# Designing a Minibinder Against Glucose 1-Dehydrogenase

Our target is a bacterial glucose 1-dehydrogenase, an enzyme that oxidizes glucose and passes the electrons to a nicotinamide cofactor. The binder is a minibinder of 82 residues.

Target sequence: MSRVVLITGGARGIGRGIAEAFLRAGHRVMIADLADSGAWNYDLADRSNMDDAVAQLGNLGEIAAVPVDVTNSESCRHAVEKTRTQFGQLDVLVNNAGVVASGPISQFDEADWDRIFDVNVKGIYLMTQSALTLLSESNDAAVVNTASIAGKKGSAGLSAYCGSKFAAVGITQSLALEFAPMGIRVNALCPGIVGTAMWHDHLMAGQGEGQFRERMKTVIPLGRPQETSDMGDAAVYLATAQNVTGVALTVAGGMEMN

Starting binder sequence: LSRYVRRLRDPDDMRRAIKAFRHNTYHLLMIISELYDQIEGAKGSGNEEAVRDLRRRIRKIERQLDEYDEMIKYLERRLREQ

The site on the target combined helices and loops. Ile149, Ala150, Leu158, Tyr161, Met198, Trp199, Met216 and Val219 offered greasy or aromatic surface, while Arg12, Lys153 and Arg215 brought positive charge. The starting binder met it mostly with its second helix, and its third helix added a salt bridge from Asp69 to the target's Arg215.

Every structure and binding effect described here was computed by a model; none was measured at the bench. Each mutant was compared with the incumbent, the best design up to that point.

## Mutant 1: Y36L and Q38D

The first mutant carried Y36L and Q38D, both on the binder's second helix. Predicted affinity increased, and this pair became the incumbent. Tyr36 had packed on the target's Trp199 and His202; Leu36 kept both and added Met198. Gln38 had made only weak contact near Arg12, whereas Asp38 formed a salt bridge with it. Opposite charges probably helped, though the two swaps were not separated.

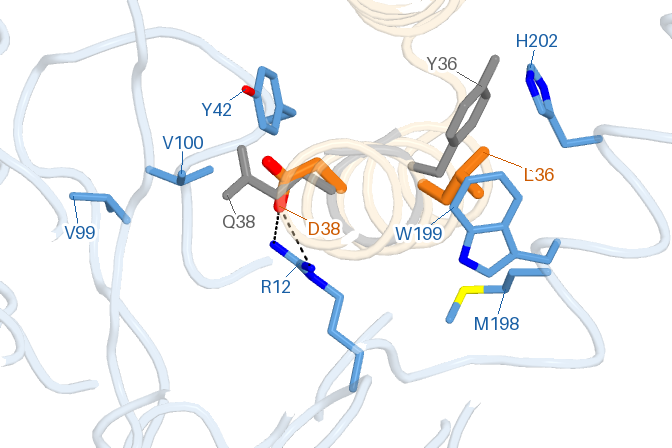
Y36L and Q38D near target residues Arg12, Met198, Trp199 and His202, with the old side chains gray, the new ones orange and the target's residues blue. These views use one predicted model apiece and draw its polar contacts as dashes; the discussion ignores those that don't recur across predictions.

## Mutant 2: I32V and L36A

Next came I32V and L36A, two trims on the same helix. Predicted affinity decreased, so the incumbent stayed. Val32 lost the packing Ile32 had made on the target's Trp199, and Ala36 held none of Leu36's contacts with Met198, Trp199 and His202. The likely reason is size: the shorter side chains left greasy surface uncovered.

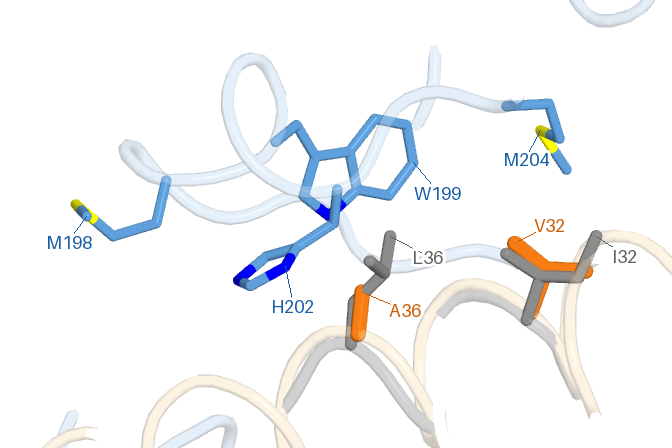
I32V and L36A near target residues Met198, Trp199, His202 and Met204.

## Mutant 3: D38R and L65M

This mutant joined D38R on helix 2 to L65M on helix 3. It fell short of the incumbent, with decreased predicted affinity. Arg38 gave up the salt bridge to the target's Arg12 and packed on Tyr42 instead, while Met65 touched Arg215 only weakly where Leu65 had packed. Placing a positive charge near Arg12 probably hurt, but L65M may have contributed.

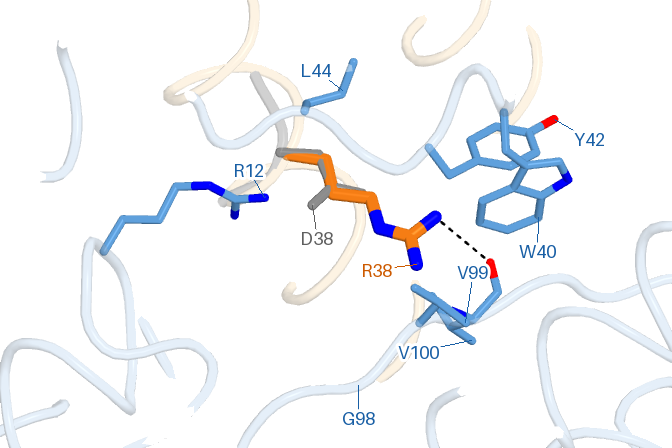
D38R near target residues Arg12, Tyr42, Val99 and Val100.

## Mutant 4: D38G and L54N

D38G removed the side chain at position 38, and L54N changed a helix 3 residue at the edge of the interface. Again predicted affinity decreased. Gly38 kept only a faint contact with the target's Arg12, and Asn54 lost Leu54's slight touch on Tyr42. Ser33 also lost its hydrogen bond to Trp199. The missing negative charge at 38 was the plainest candidate cause.

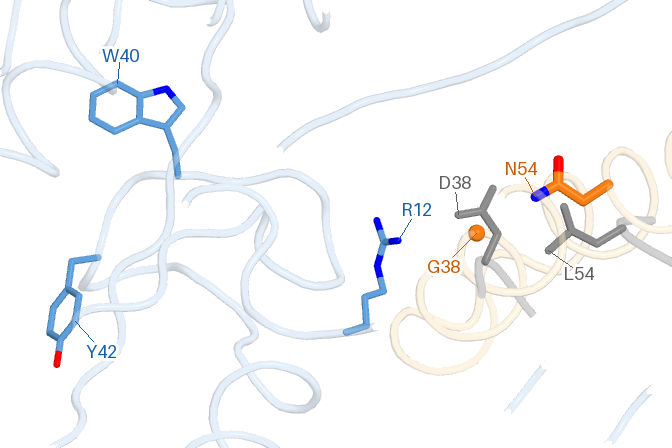
D38G and L54N near target residues Arg12, Trp40 and Tyr42.

## Mutant 5: N24K and D38Y

Here N24K, near the start of helix 2, accompanied D38Y. The incumbent survived, as predicted affinity decreased. Lys24 lost Asn24's hydrogen bond to the target's Ser155. Tyr38 packed on Tyr42, Val99 and Val100 and hydrogen-bonded to the backbone of Val100, yet the Arg12 salt bridge was gone. Those new contacts apparently did not make up for the polar and charged ones lost.

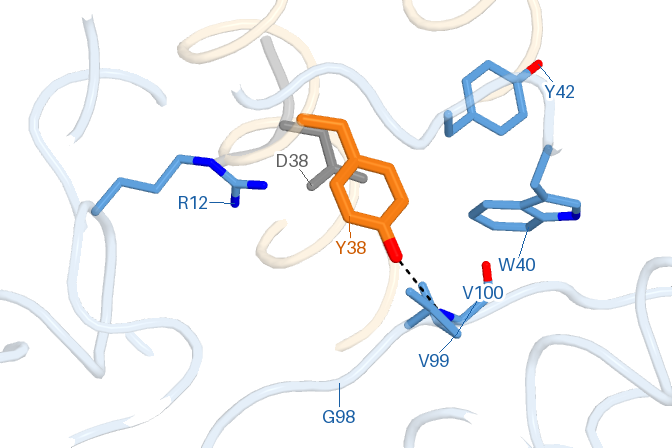
D38Y near target residues Arg12, Tyr42, Val99 and Val100.

## Mutant 6: S33N and D69Q

S33N sat mid-helix 2 and D69Q on helix 3. Predicted affinity decreased for the pair. Asn33 kept Ser33's hydrogen bond to the backbone of the target's Val194 and packed more widely, but lost the one to Trp199. Gln69, which is uncharged, lost Asp69's salt bridge with Arg215, and that may have been the costlier change.

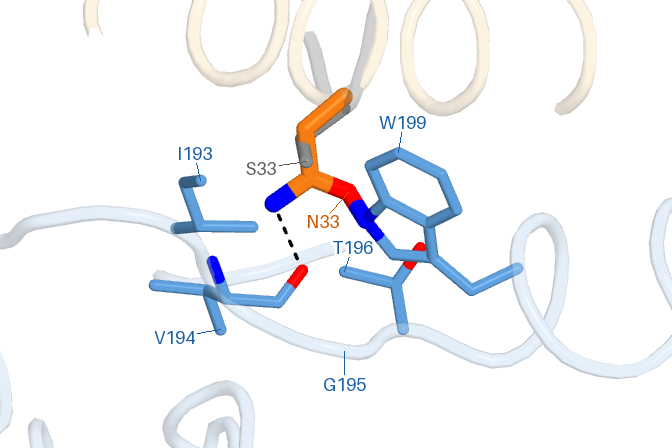
S33N near target residues Ile193, Val194 and Trp199.

## Mutant 7: N24W and E40M

N24W put a large aromatic near the start of helix 2, and E40M replaced a charge near its end. With these two swaps, predicted affinity decreased. Trp24 made only light contact with the target's Ser155 and Ala156, without Asn24's hydrogen bond. Met40 packed on Met198 just as Glu40 had. The lost polar contact at 24 may explain the drop.

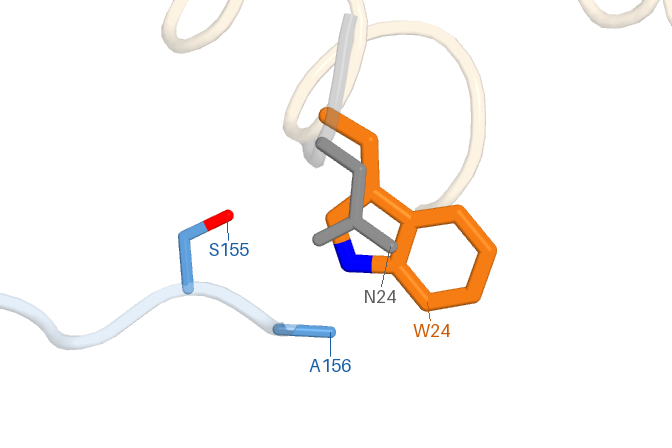
N24W near target residues Ser155 and Ala156.

## Mutant 8: D37I and A50Y

D37I altered helix 2, and A50Y enlarged a residue on helix 3. Once more predicted affinity decreased. Asp37 had formed a salt bridge with the target's Arg12, hydrogen-bonded to the backbone of Gly13 and packed on Met198; Ile37 packed only on Gly13. Tyr50 lost Ala50's packing on Tyr42. An uncharged side chain beside Arg12 was a likely weakness.

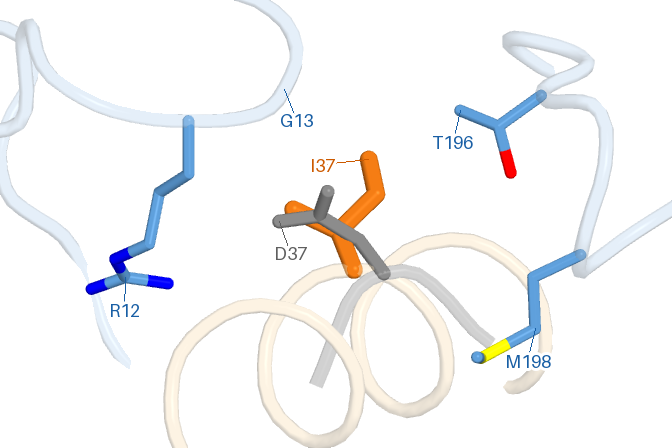
D37I near target residues Arg12, Gly13 and Met198.

## Mutant 9: N47P and E62H

N47P fell in the loop between helices and E62H on helix 3. Predicted affinity decreased, although position 62 looked sound: His62 kept the hydrogen bond to the target's His202 and added packing on Gln207. Pro47 lost a slight touch on Tyr42. Backbone hydrogen bonds from Asp37 to Arg12 and from Gly44 to Ser48 also vanished, which may be part of the answer, but the contacts did not settle it.

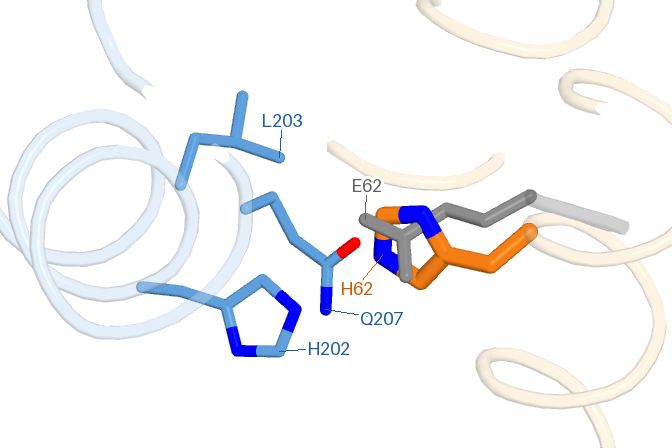
E62H near target residues His202 and Gln207.

## Mutant 10: H27W and N47T

In this mutant H27W enlarged a helix 2 residue and N47T changed the loop. Predicted affinity decreased. Trp27 kept His27's packing on the target's Ala150, Ser155 and Leu158 and added Ile149. Its neighbors suffered, however: His23 lost its contacts with Lys153 and Gly154, and Asn24 its hydrogen bond to Ser155. Tryptophan's bulk may have disturbed them.

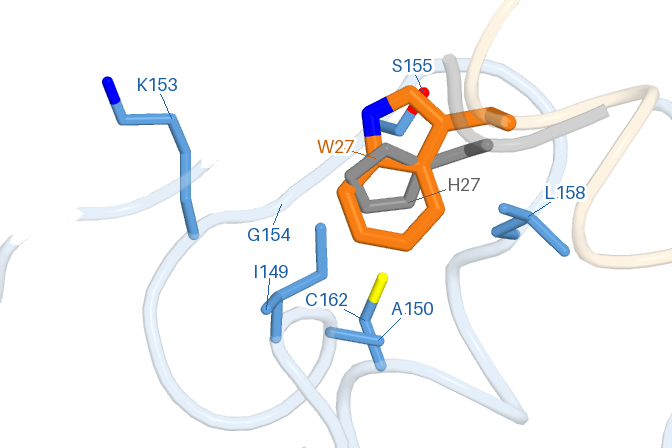
H27W near target residues Ile149, Ala150, Lys153, Ser155 and Leu158.

## Mutant 11: L29R and D38M

L29R and D38M both changed helix 2. Predicted affinity decreased sharply, and the model could not place this mutant reliably, so its new contacts cannot be read. In the incumbent, Leu29 packed on the target's Ile193, Trp199, Arg215 and Met216, and Asp38 paired with Arg12. A positive charge close to Arg215 was probably unwelcome, as was losing the negative one near Arg12.

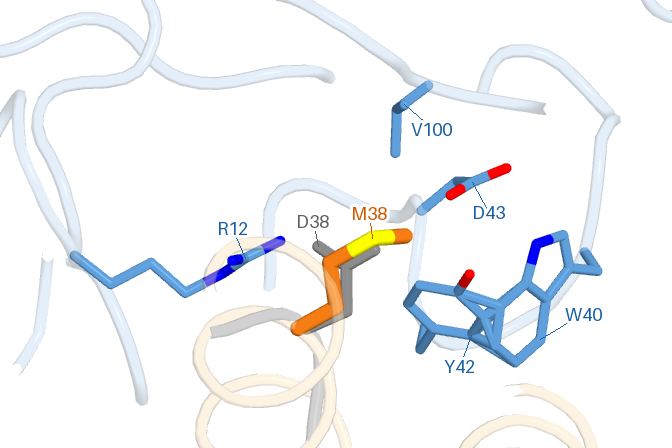
D38M, laid onto the earlier design's pose, near target residues Arg12, Tyr42 and Val100.

## Mutant 12: L29F and D37W

L29F and D37W brought two aromatics to helix 2. Predicted affinity held about level, and the incumbent was kept. Phe29 packed on the same four target residues as Leu29. Trp37 lost the Arg12 salt bridge but packed on Gly13, Gly195, Met198 and Thr228 and hydrogen-bonded to the backbone of Val194. That broad new contact may have offset the lost charge pairing, along with losses around Arg215.

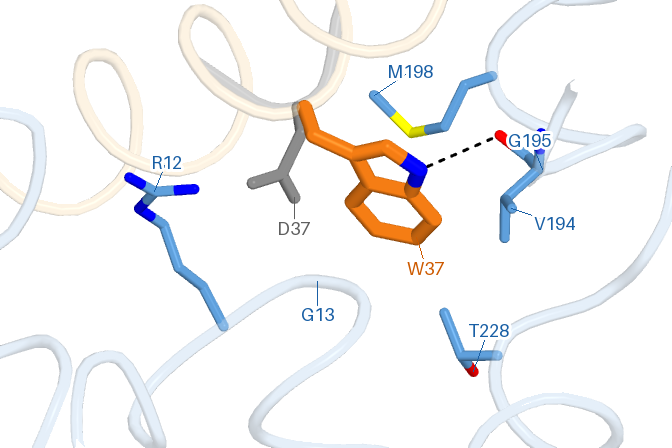
D37W near target residues Arg12, Gly13, Val194, Gly195, Met198 and Thr228.

## Mutant 13: N24Y and M30E

Now N24Y was combined with M30E. Predicted affinity decreased. Tyr24 packed on the target's Ala156 but lost the hydrogen bond to Ser155. Glu30 hydrogen-bonded to Ser148 and Tyr161, replacing Met30's packing on Ile149 and Tyr161. A charged side chain was probably a poor match for the greasy surface there.

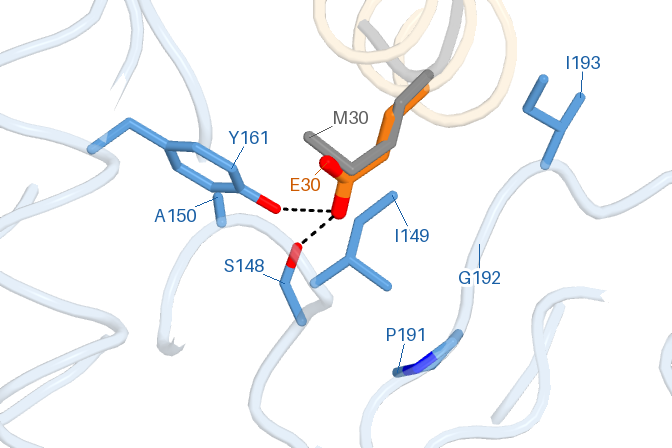
M30E near target residues Ser148, Ile149 and Tyr161.

## Mutant 14: L54Q and D69E

L54Q and D69E both fell on helix 3. Predicted affinity decreased, and the contacts gave little reason why. Glu69 kept the salt bridge with the target's Arg215, and Gln54 lost only a slight touch on Tyr42.

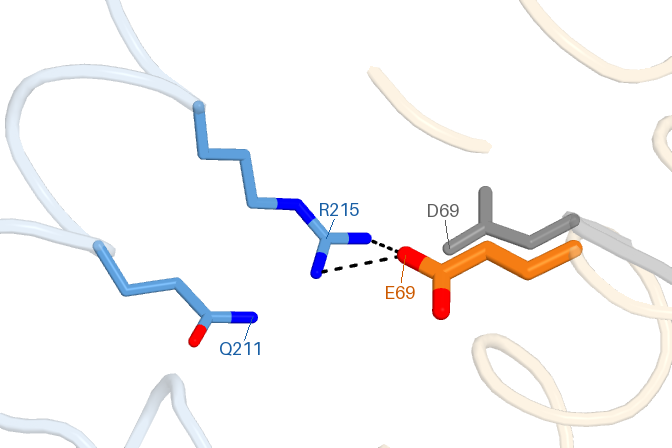
D69E near target residues Gln211 and Arg215.

## Mutant 15: N24L and I31W

N24L and I31W each placed a greasy side chain on helix 2. Predicted affinity decreased sharply, and no trustworthy placement emerged. In the incumbent, Asn24 hydrogen-bonded to the target's Ser155, and Ile31 packed on Val100, Leu158 and Tyr161. Tryptophan may simply have been too large at 31, though N24L could share the blame.

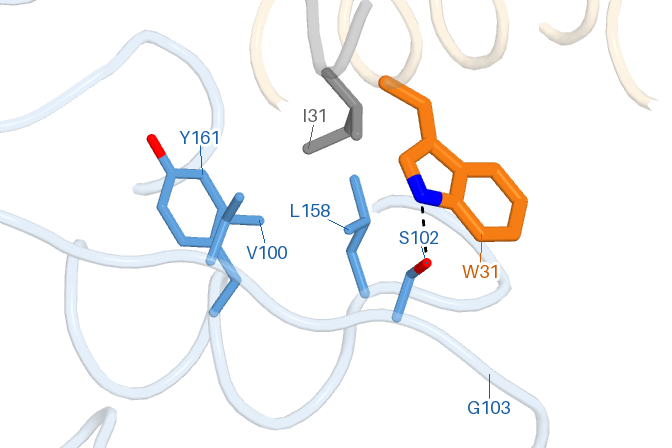
I31W near target residues Val100, Leu158 and Tyr161.

## Mutant 16: M30F and D66A

M30F swapped one greasy residue for another, while D66A cut back an acid on helix 3. Predicted affinity decreased. Phe30 kept packing on the target's Tyr161 and gained Gly192 and Ile193, but lost Ile149. Ala66 lost both the hydrogen bond to Gln211 and the salt bridge with Arg215; that missing charge was a likely cost.

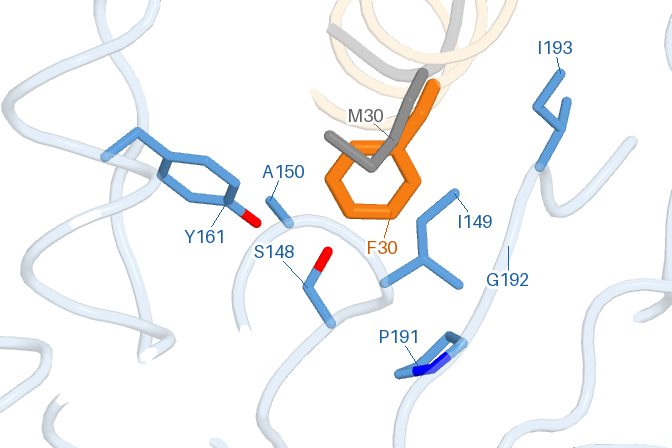
M30F near target residues Ile149, Tyr161, Gly192 and Ile193.

## Mutant 17: H27F and I31V

H27F and I31V sat one turn apart on helix 2. Predicted affinity increased, and this mutant became the incumbent. Phe27 kept His27's packing on the target's Ala150, Ser155 and Leu158 and added Ile149 and Lys153. Val31 still packed on Val100 and Leu158 but let go of Tyr161. A greasy aromatic probably suited the surface facing 27 better than histidine.

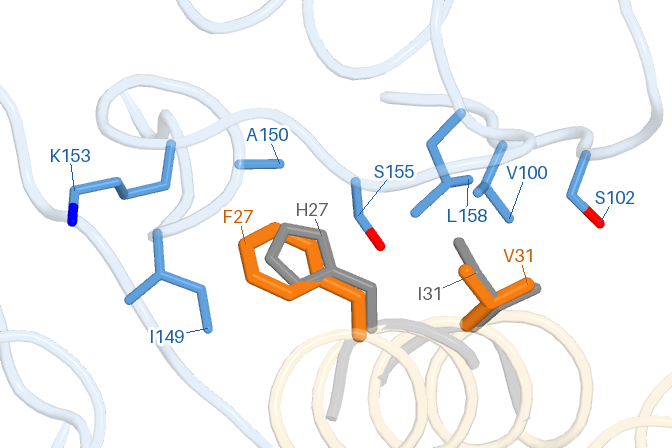
H27F and I31V near target residues Val100, Ile149, Ala150, Lys153, Ser155 and Leu158.

## Mutant 18: N24Y and T25Q

N24Y returned, this time beside T25Q. Predicted affinity decreased sharply against the new incumbent. Tyr24 packed on the target's Ala156 without Asn24's hydrogen bond to Ser155, and Gln25 lost Thr25's packing on Val219, leaving a faint touch on Arg215. Losing both contacts may account for the fall.

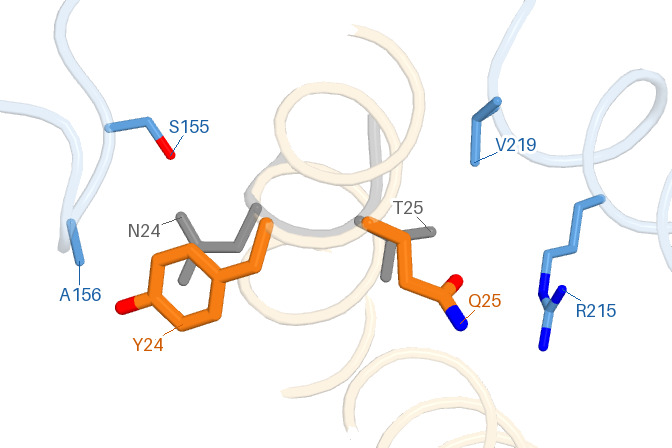
N24Y and T25Q near target residues Ser155, Ala156, Arg215 and Val219.

## The Overall Best

The best design was the one with H27F and I31V added to Y36L and Q38D. Its predicted affinity was far above the starting design's, and its modelled interface was confident.

Final binder sequence: LSRYVRRLRDPDDMRRAIKAFRHNTYFLLMVISELLDDIEGAKGSGNEEAVRDLRRRIRKIERQLDEYDEMIKYLERRLREQ

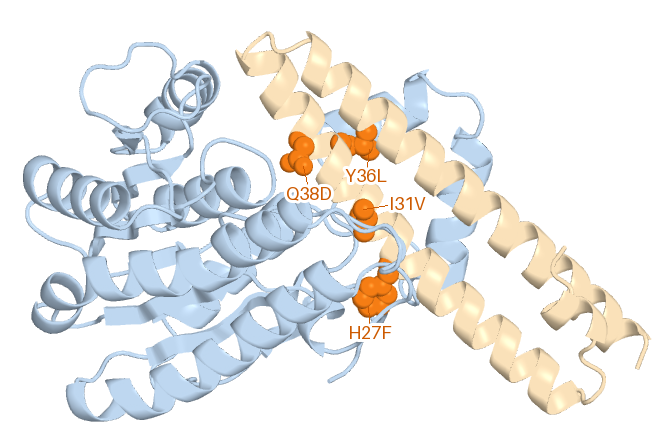
The whole final complex, with the target pale blue, the binder pale orange and the side chains that differ from the start shown as orange spheres.

## What This Target Wants from a Binder

The predictions favored a greasy strip along helix 2, flanked by acids. Phe27, Leu29, Met30, Val31 and Leu36 covered the target's nonpolar and aromatic surface. Medium-sized side chains did well at 31 and 36, and phenylalanine at 27; tryptophan at 27 or 31 and alanine at 36 appeared only in mutants that lost ground.

Asp38 had the steadiest support: arginine, glycine, tyrosine and methionine there all accompanied losses, consistent with a need for negative charge facing Arg12. Asp37 was less strict, since tryptophan held level in its pair while isoleucine did not. On helix 3, Asp66 and Asp69 faced Arg215, and every mutant changing either one declined, even with glutamate at 69.

Asn24 is best kept: lysine, tryptophan, tyrosine and leucine all came with losses, and none kept a hydrogen bond to Ser155 that could be seen. The predictions also advise against positive charge near Arg12 or Arg215, and against a charged residue at 30. Since every mutant carried two swaps, these remain leanings rather than proofs for single positions.